Designing a minibinder against GrpE

The binder covers a patch of the protein GrpE made mostly of strands, with a stretch of helix alongside. It is a mixed surface, where hydrophobic side chains lie among polar groups and exposed backbone.

Here is the target: MMSDDNTTPEPNDDIEPRPEAEDAEAVSAEPTPEERIAQLEAEKEQLRDQVLRTAAEMENLRKRTEREVSDTRSYAIAGFARDMLVATDNLSRALMVIPAEARENADGTLKSLIEGIEMTEREMQRLLQKNGVTPIIAEGEKFDPHRHQAMFEVPDASVPEGTVVQVVQTGYAIGERVLRPAMVGVAKGGNKPAPKPDAEPGDGLDKSA

And here is the starting binder, 76 residues long: GEEEMRELQNIMRRLEAMARAGATPDAAYALRLFRETAAVGAGLNVRLIYPPNATPDELHHETMLLVEYLMERAAQ

Every structure and outcome that follows is computed, with nothing measured in an assay. The binder meets GrpE mainly through a loop and its third helix. Each step makes substitutions in the best design so far, and only predicted improvements carry forward.

Step 1. We begin with Asn45Asp/Leu59Arg/Glu62Gln. In the binder's loop, Asn45 grazes target Pro155. On its third helix, Leu59 has no steady partner, while Glu62 hydrogen-bonds to target Gln149 and rests against Met183. With these substitutions, predicted affinity decreases. No reliable binding arrangement emerges, and we cannot single out a cause.

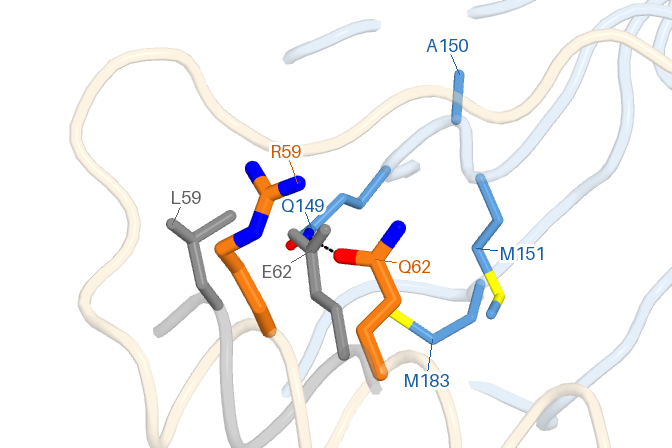
Glu62Gln and Leu59Arg near target Gln149, Met151 and Met183, with old side chains gray, new ones orange and target residues blue. Here and below, any dashes link polar atoms that lie close in one sampled model; the text counts only contacts that most of the models share.

Step 2. Next comes Ile49Lys. This loop isoleucine lies against target Ala150, Met151, Phe152 and Glu153, and pairs its backbone with that of Met151. The predicted outcome is a large loss of affinity. The binder's placement becomes uncertain, plausibly because a charged side chain suits this largely nonpolar spot poorly.

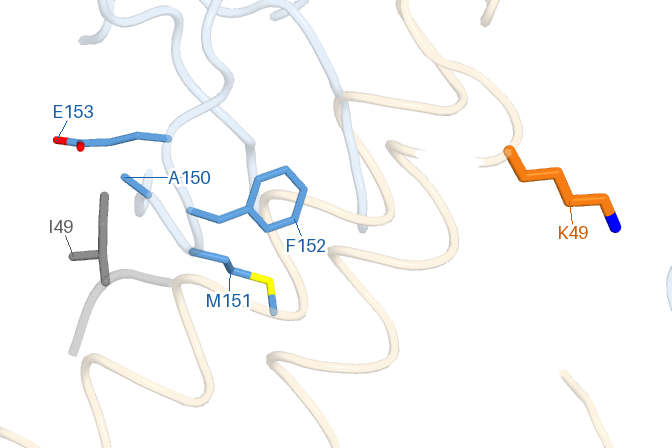
Ile49Lys with target Ala150 through Glu153.

Step 3. Val46His replaces a loop valine nestled against target Phe152 and Val154. In the model, it seems to diminish affinity sharply. No dependable contacts emerge; histidine may be too large or too polar here.

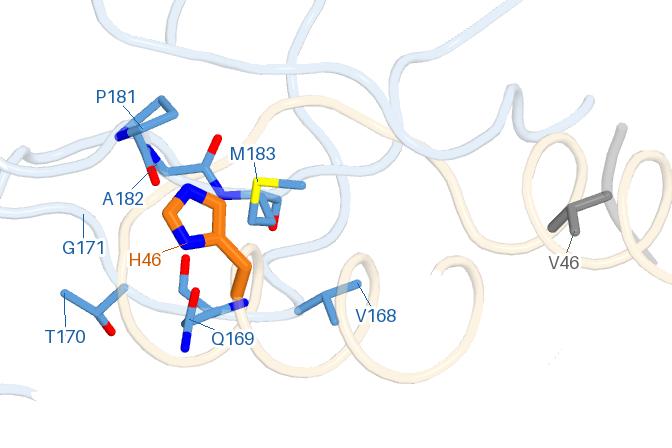
Val46His overlaid on the earlier pose, with target Val168, Gln169 and Met183.

Step 4. Now take Val46Ala/Arg47Gln/Leu48Met. Binder Val46 and Leu48 both touch target Phe152, while binder Arg47 holds target Glu153 by a salt bridge and a backbone hydrogen bond. We expect much looser binding than from the best design so far. The complex is poorly defined. A smaller hydrophobic side chain and a missing positive charge could both contribute.

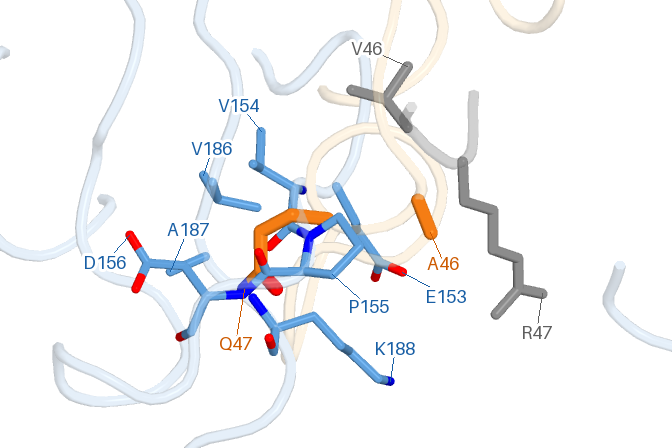
Arg47Gln and Val46Ala with target Glu153, Val154 and Lys188.

Step 5. On the third helix, Tyr69Glu replaces a tyrosine that hydrogen-bonds to target Gln166 and leans on Val168. In that event, affinity is predicted to fall steeply. The binder finds no convincing position, perhaps because glutamate cannot cover a valine as an aromatic ring does.

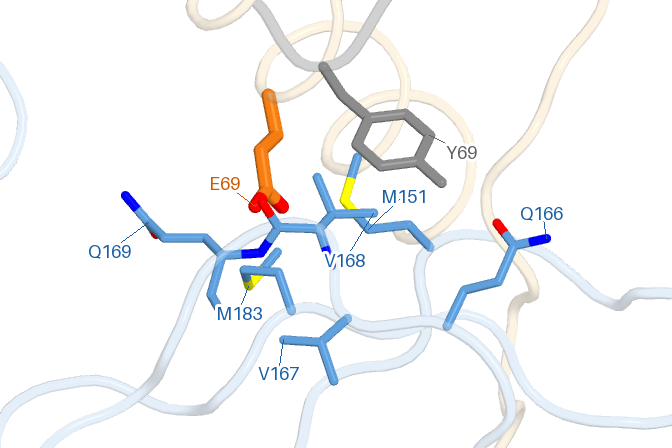
Tyr69Glu with target Gln166, Val168 and Gln169.

Step 6. Leu44Pro/Ile49Tyr/Leu65Asp changes the loop isoleucine and two helical leucines. Binder Leu44 brushes target Gln166, and binder Leu65 sits against target Met151, Gln169 and Met183. The prediction is a large loss of affinity, with no trustworthy geometry. Proline could disturb the second helix, tyrosine could crowd the strand, and aspartate brings charge toward methionines, but these effects are not separated.

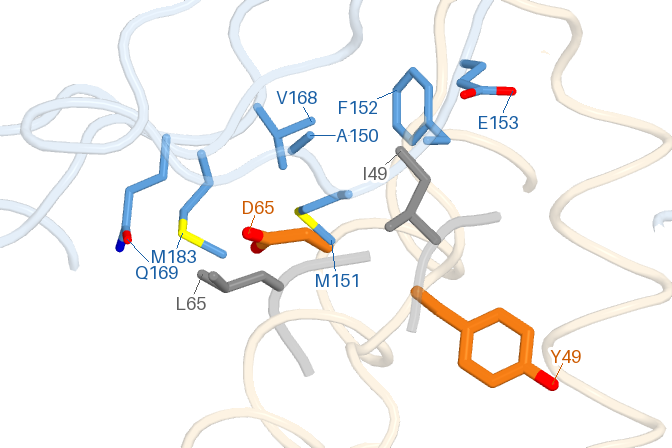
Ile49Tyr and Leu65Asp with target Met151, Phe152, Gln169 and Met183.

Step 7. Leu48Glu/Ile49Tyr/Glu68Trp alters two loop residues touching target Phe152, plus a helix glutamate that forms a salt bridge with target Arg93. The combination seems to weaken modelled binding greatly. New contacts are unclear, though added charge and bulk in the loop are plausible causes.

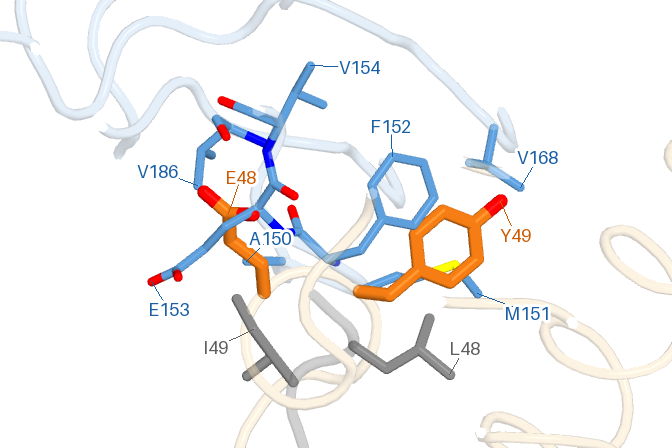
Ile49Tyr and Leu48Glu with target Met151 through Val154.

Step 8. Leu48Phe/Ile49Val/Leu65Ser revisits the same loop pair, along with the leucine against target Met151 and Met183. This one is predicted to be looser than the best design so far. Its placement is unreliable. Valine and serine may leave hydrophobic space unfilled, although the larger phenylalanine could also matter.

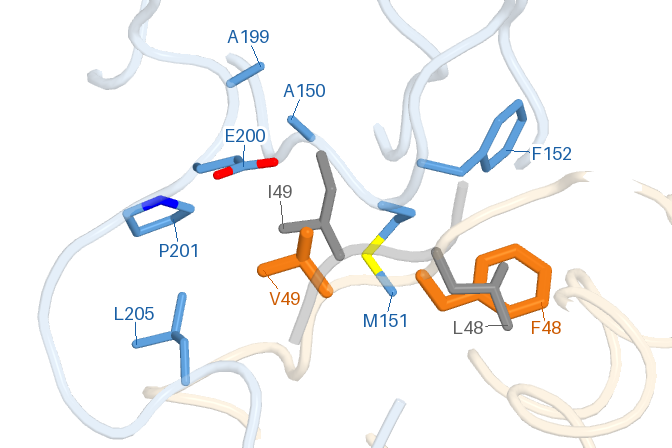
Ile49Val and Leu48Phe with target Ala150, Met151 and Phe152.

Step 9. Ile49Trp changes only the isoleucine lying along target Ala150 through Glu153. With tryptophan there, computed affinity drops sharply, and no clear pose appears. Since lysine also fares badly, the site probably needs a particular size and shape as well as nonpolar character. The starting design remains our reference.

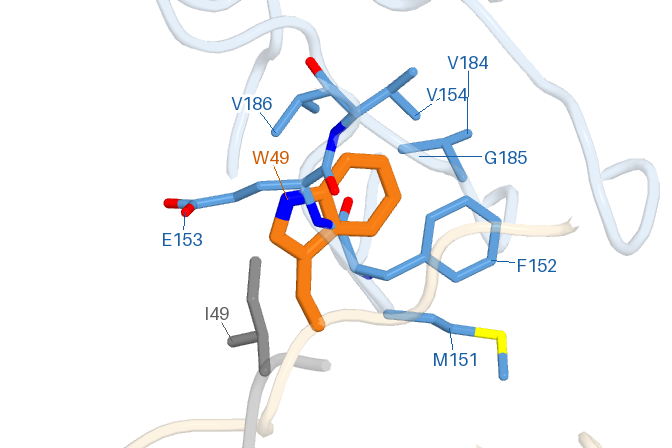
Ile49Trp with target Met151, Phe152 and Glu153.

Step 10. Glu68Tyr replaces the helix glutamate paired with target Arg93. The predicted outcome is a large gain of affinity, and we carry it forward. Tyrosine now lies against that arginine, and the binder shifts. Its Asn45 settles onto target Pro155, its Glu62 and Leu66 meet target Met151, and its Leu48 eases away from target Phe152. Aromatic rings can pack well against arginine, so the benefit may combine that contact with the broader reseating.

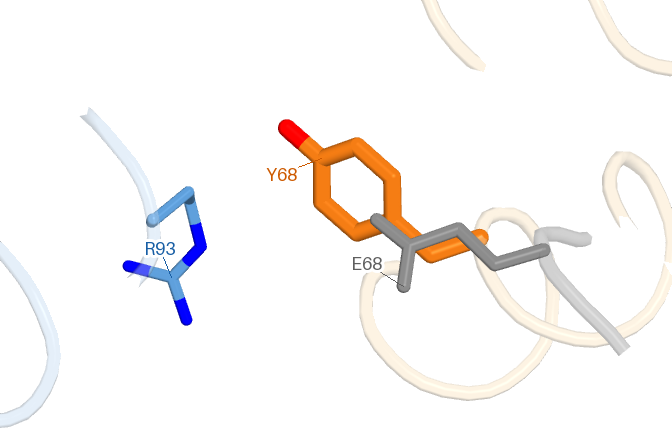
Glu68Tyr with target Arg93.

Step 11. Ala30Val changes a second-helix residue with no steady target contact. It seems to diminish predicted affinity greatly. Valine has no steady partner either, yet the pose moves: binder Ile49 loses target Ala150, and binder Glu62 and Leu66 lose target Met151. The branched side chain may disturb the binder's own packing and so affect the interface indirectly.

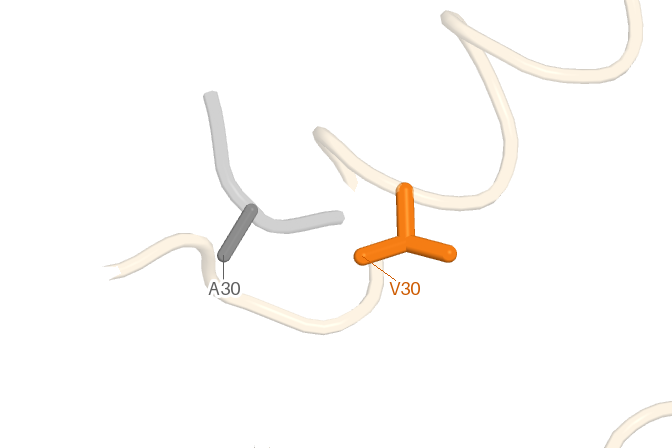
Ala30Val, with no target residue close enough to draw.

Step 12. Consider Val46Leu/Leu48Ala/Ile49Glu. The binder's valine and isoleucine grip the strand around target Phe152, which its Leu48 now only skims. We expect far looser binding than from the best design so far. The arrangement is uncertain; charge at binder position 49 is a likely contributor, echoing the lysine result.

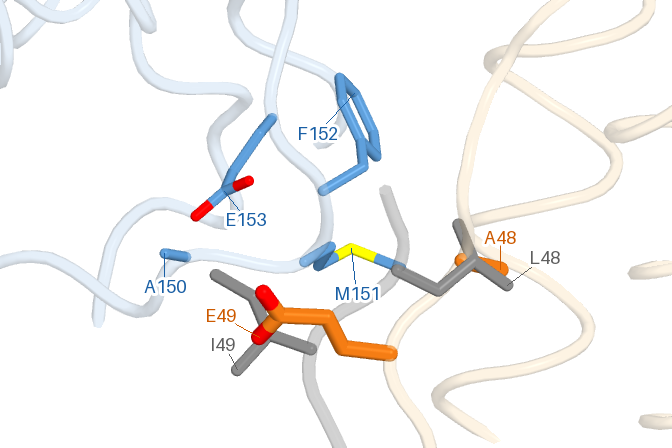
Ile49Glu and Leu48Ala with target Ala150 through Glu153.

Step 13. Val46Tyr returns to the valine against target Phe152 and Val154. Given this substitution, affinity is expected to decrease greatly, and the binder cannot be placed reliably. Together with histidine, this suggests that rings fit poorly where compact valine sits.

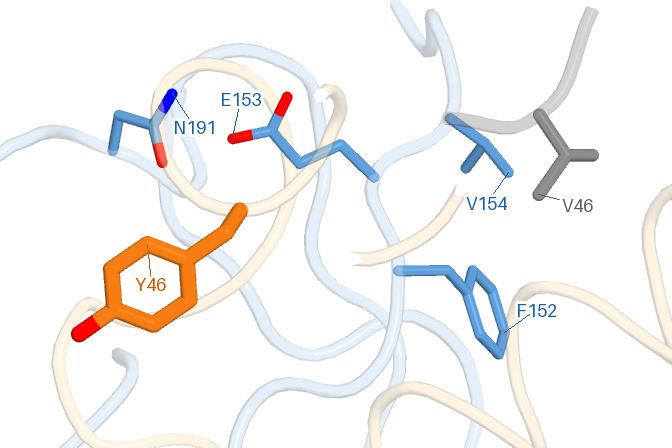
Val46Tyr with target Phe152, Glu153 and Val154.

Step 14. Leu66Trp enlarges a third-helix residue touching target Met151 and Phe152. The prediction is essentially no change in affinity, so leucine stays. Tryptophan still touches target Met151 and hydrogen-bonds to its backbone, but gives up the Phe152 contact. The gain and loss may cancel.

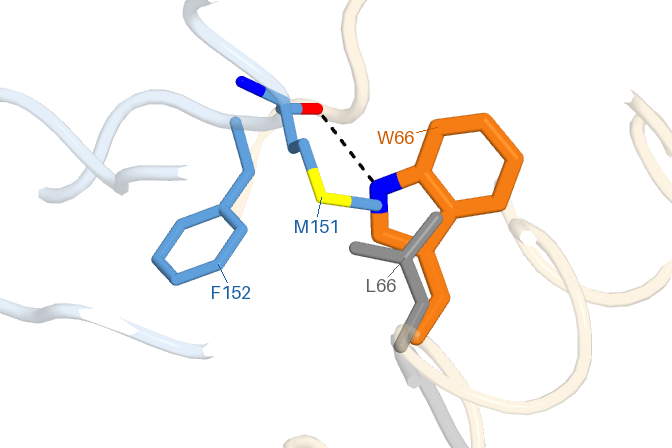
Leu66Trp with target Met151 and Phe152.

Step 15. In Asn45Met/Val46Ile/Tyr69Leu, the original asparagine touches target Pro155, the valine meets target Phe152 and Val154, and the tyrosine covers target Phe152, Gln166 and Val168. The set seems to reduce computed affinity severely. No credible pose results. All the replacements are hydrophobic, which suggests that shape matters too, though none is tested alone.

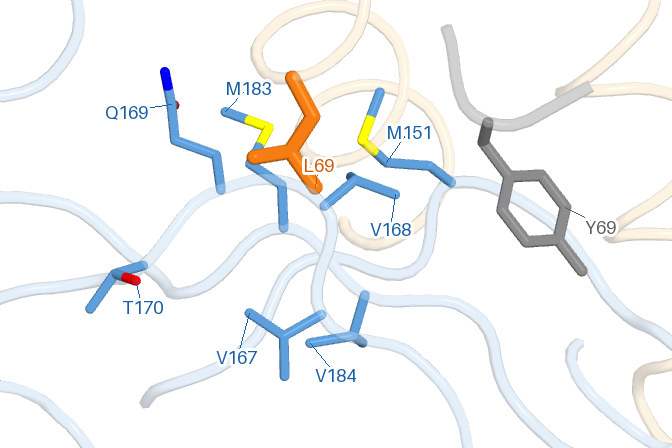
Tyr69Leu with target Met151, Val168 and Gln169.

Step 16. Now Phe34Trp/Pro51Gln/Glu62Gln. On the binder, second-helix Phe34 has no steady partner, and loop Pro51 grazes target Gln149. Binder Glu62 hydrogen-bonds to that glutamine and touches target Met151 and Met183. This design is predicted to be tighter than the best design so far, so all three substitutions stay. The pose shifts, and binder Gln51 hydrogen-bonds to target Gln149 and the Ala150 backbone while resting against Gln149 and Met151. Binder Gln62 keeps both methionine contacts but loses the hydrogen bond, and Trp34 has no steady target contact. The new loop bonds offer a likely explanation, but no variant isolates them.

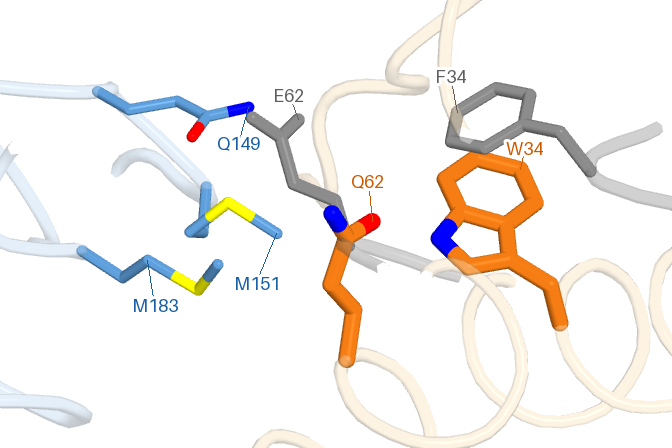
Glu62Gln and Phe34Trp with target Gln149, Met151 and Met183.

Step 17. Arg47Phe/Met64Asp/Tyr68Met replaces the arginine paired with target Glu153 and two helix residues that now only brush target Arg93 and Val97, respectively. With these changes, predicted affinity falls steeply. The new contacts cannot be trusted. Losing the salt bridge may matter, as may either helix substitution.

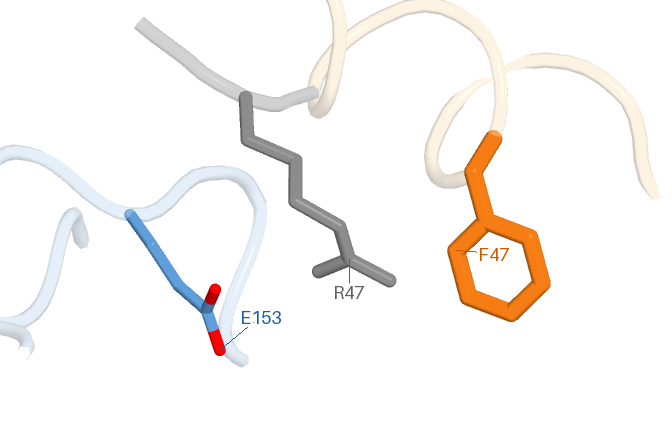
Arg47Phe with target Glu153.

Step 18. Ala28Pro alters a second-helix alanine with no lasting target contact. The predicted outcome is about the same affinity, so alanine stays. The pose shifts, but proline also has no steady partner. The contacts do not explain why a residue that often disrupts helices is tolerated here.

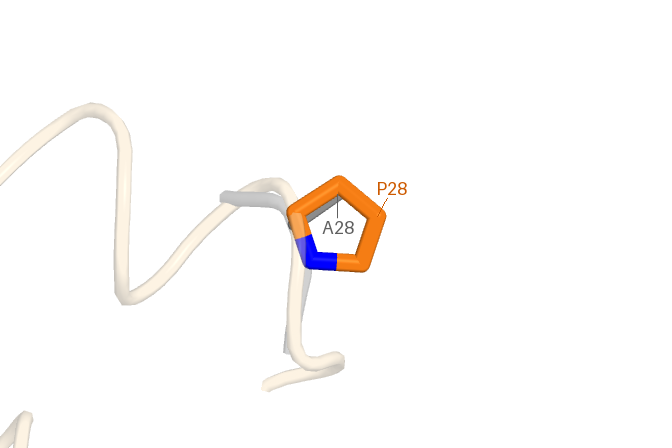
Ala28Pro, with no target residue near enough to show.

The best design overall carries Phe34Trp/Pro51Gln/Glu62Gln/Glu68Tyr and is predicted to bind far more tightly than the start.

Its sequence is: GEEEMRELQNIMRRLEAMARAGATPDAAYALRLWRETAAVGAGLNVRLIYQPNATPDELHHQTMLLVYYLMERAAQ

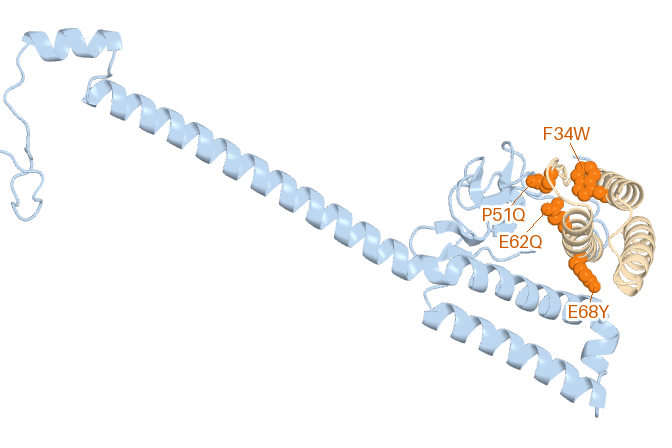
The whole final complex, with the target pale blue, the binder pale orange and side chains that differ from the start as orange spheres.

So what does GrpE want from a binder? The predictions favor a loop that pairs its backbone with target Met151 and Glu153 and sets compact hydrophobic side chains, binder Val46 and Ile49, against target Phe152. In the favored design, binder Arg47 supplies a positive charge for target Glu153, and binder Gln51 offers hydrogen bonds to target Gln149 and Ala150, although neither position is varied alone.

On the binder's third helix, the predictions favor tyrosine over glutamate at both 68 and 69, even though Tyr68 ends up only lightly in contact. Binder Gln62 and Leu66 cover target Met151, while binder His61 and Leu65 meet target Gln169. Tryptophan is tolerated at binder position 66 without a predicted gain. The changes to avoid in the binder are rings at 46, charge or great bulk at 49, and probably small polar residues at 65. Even away from the interface, a substitution as modest as Ala30Val can cost much of the predicted affinity.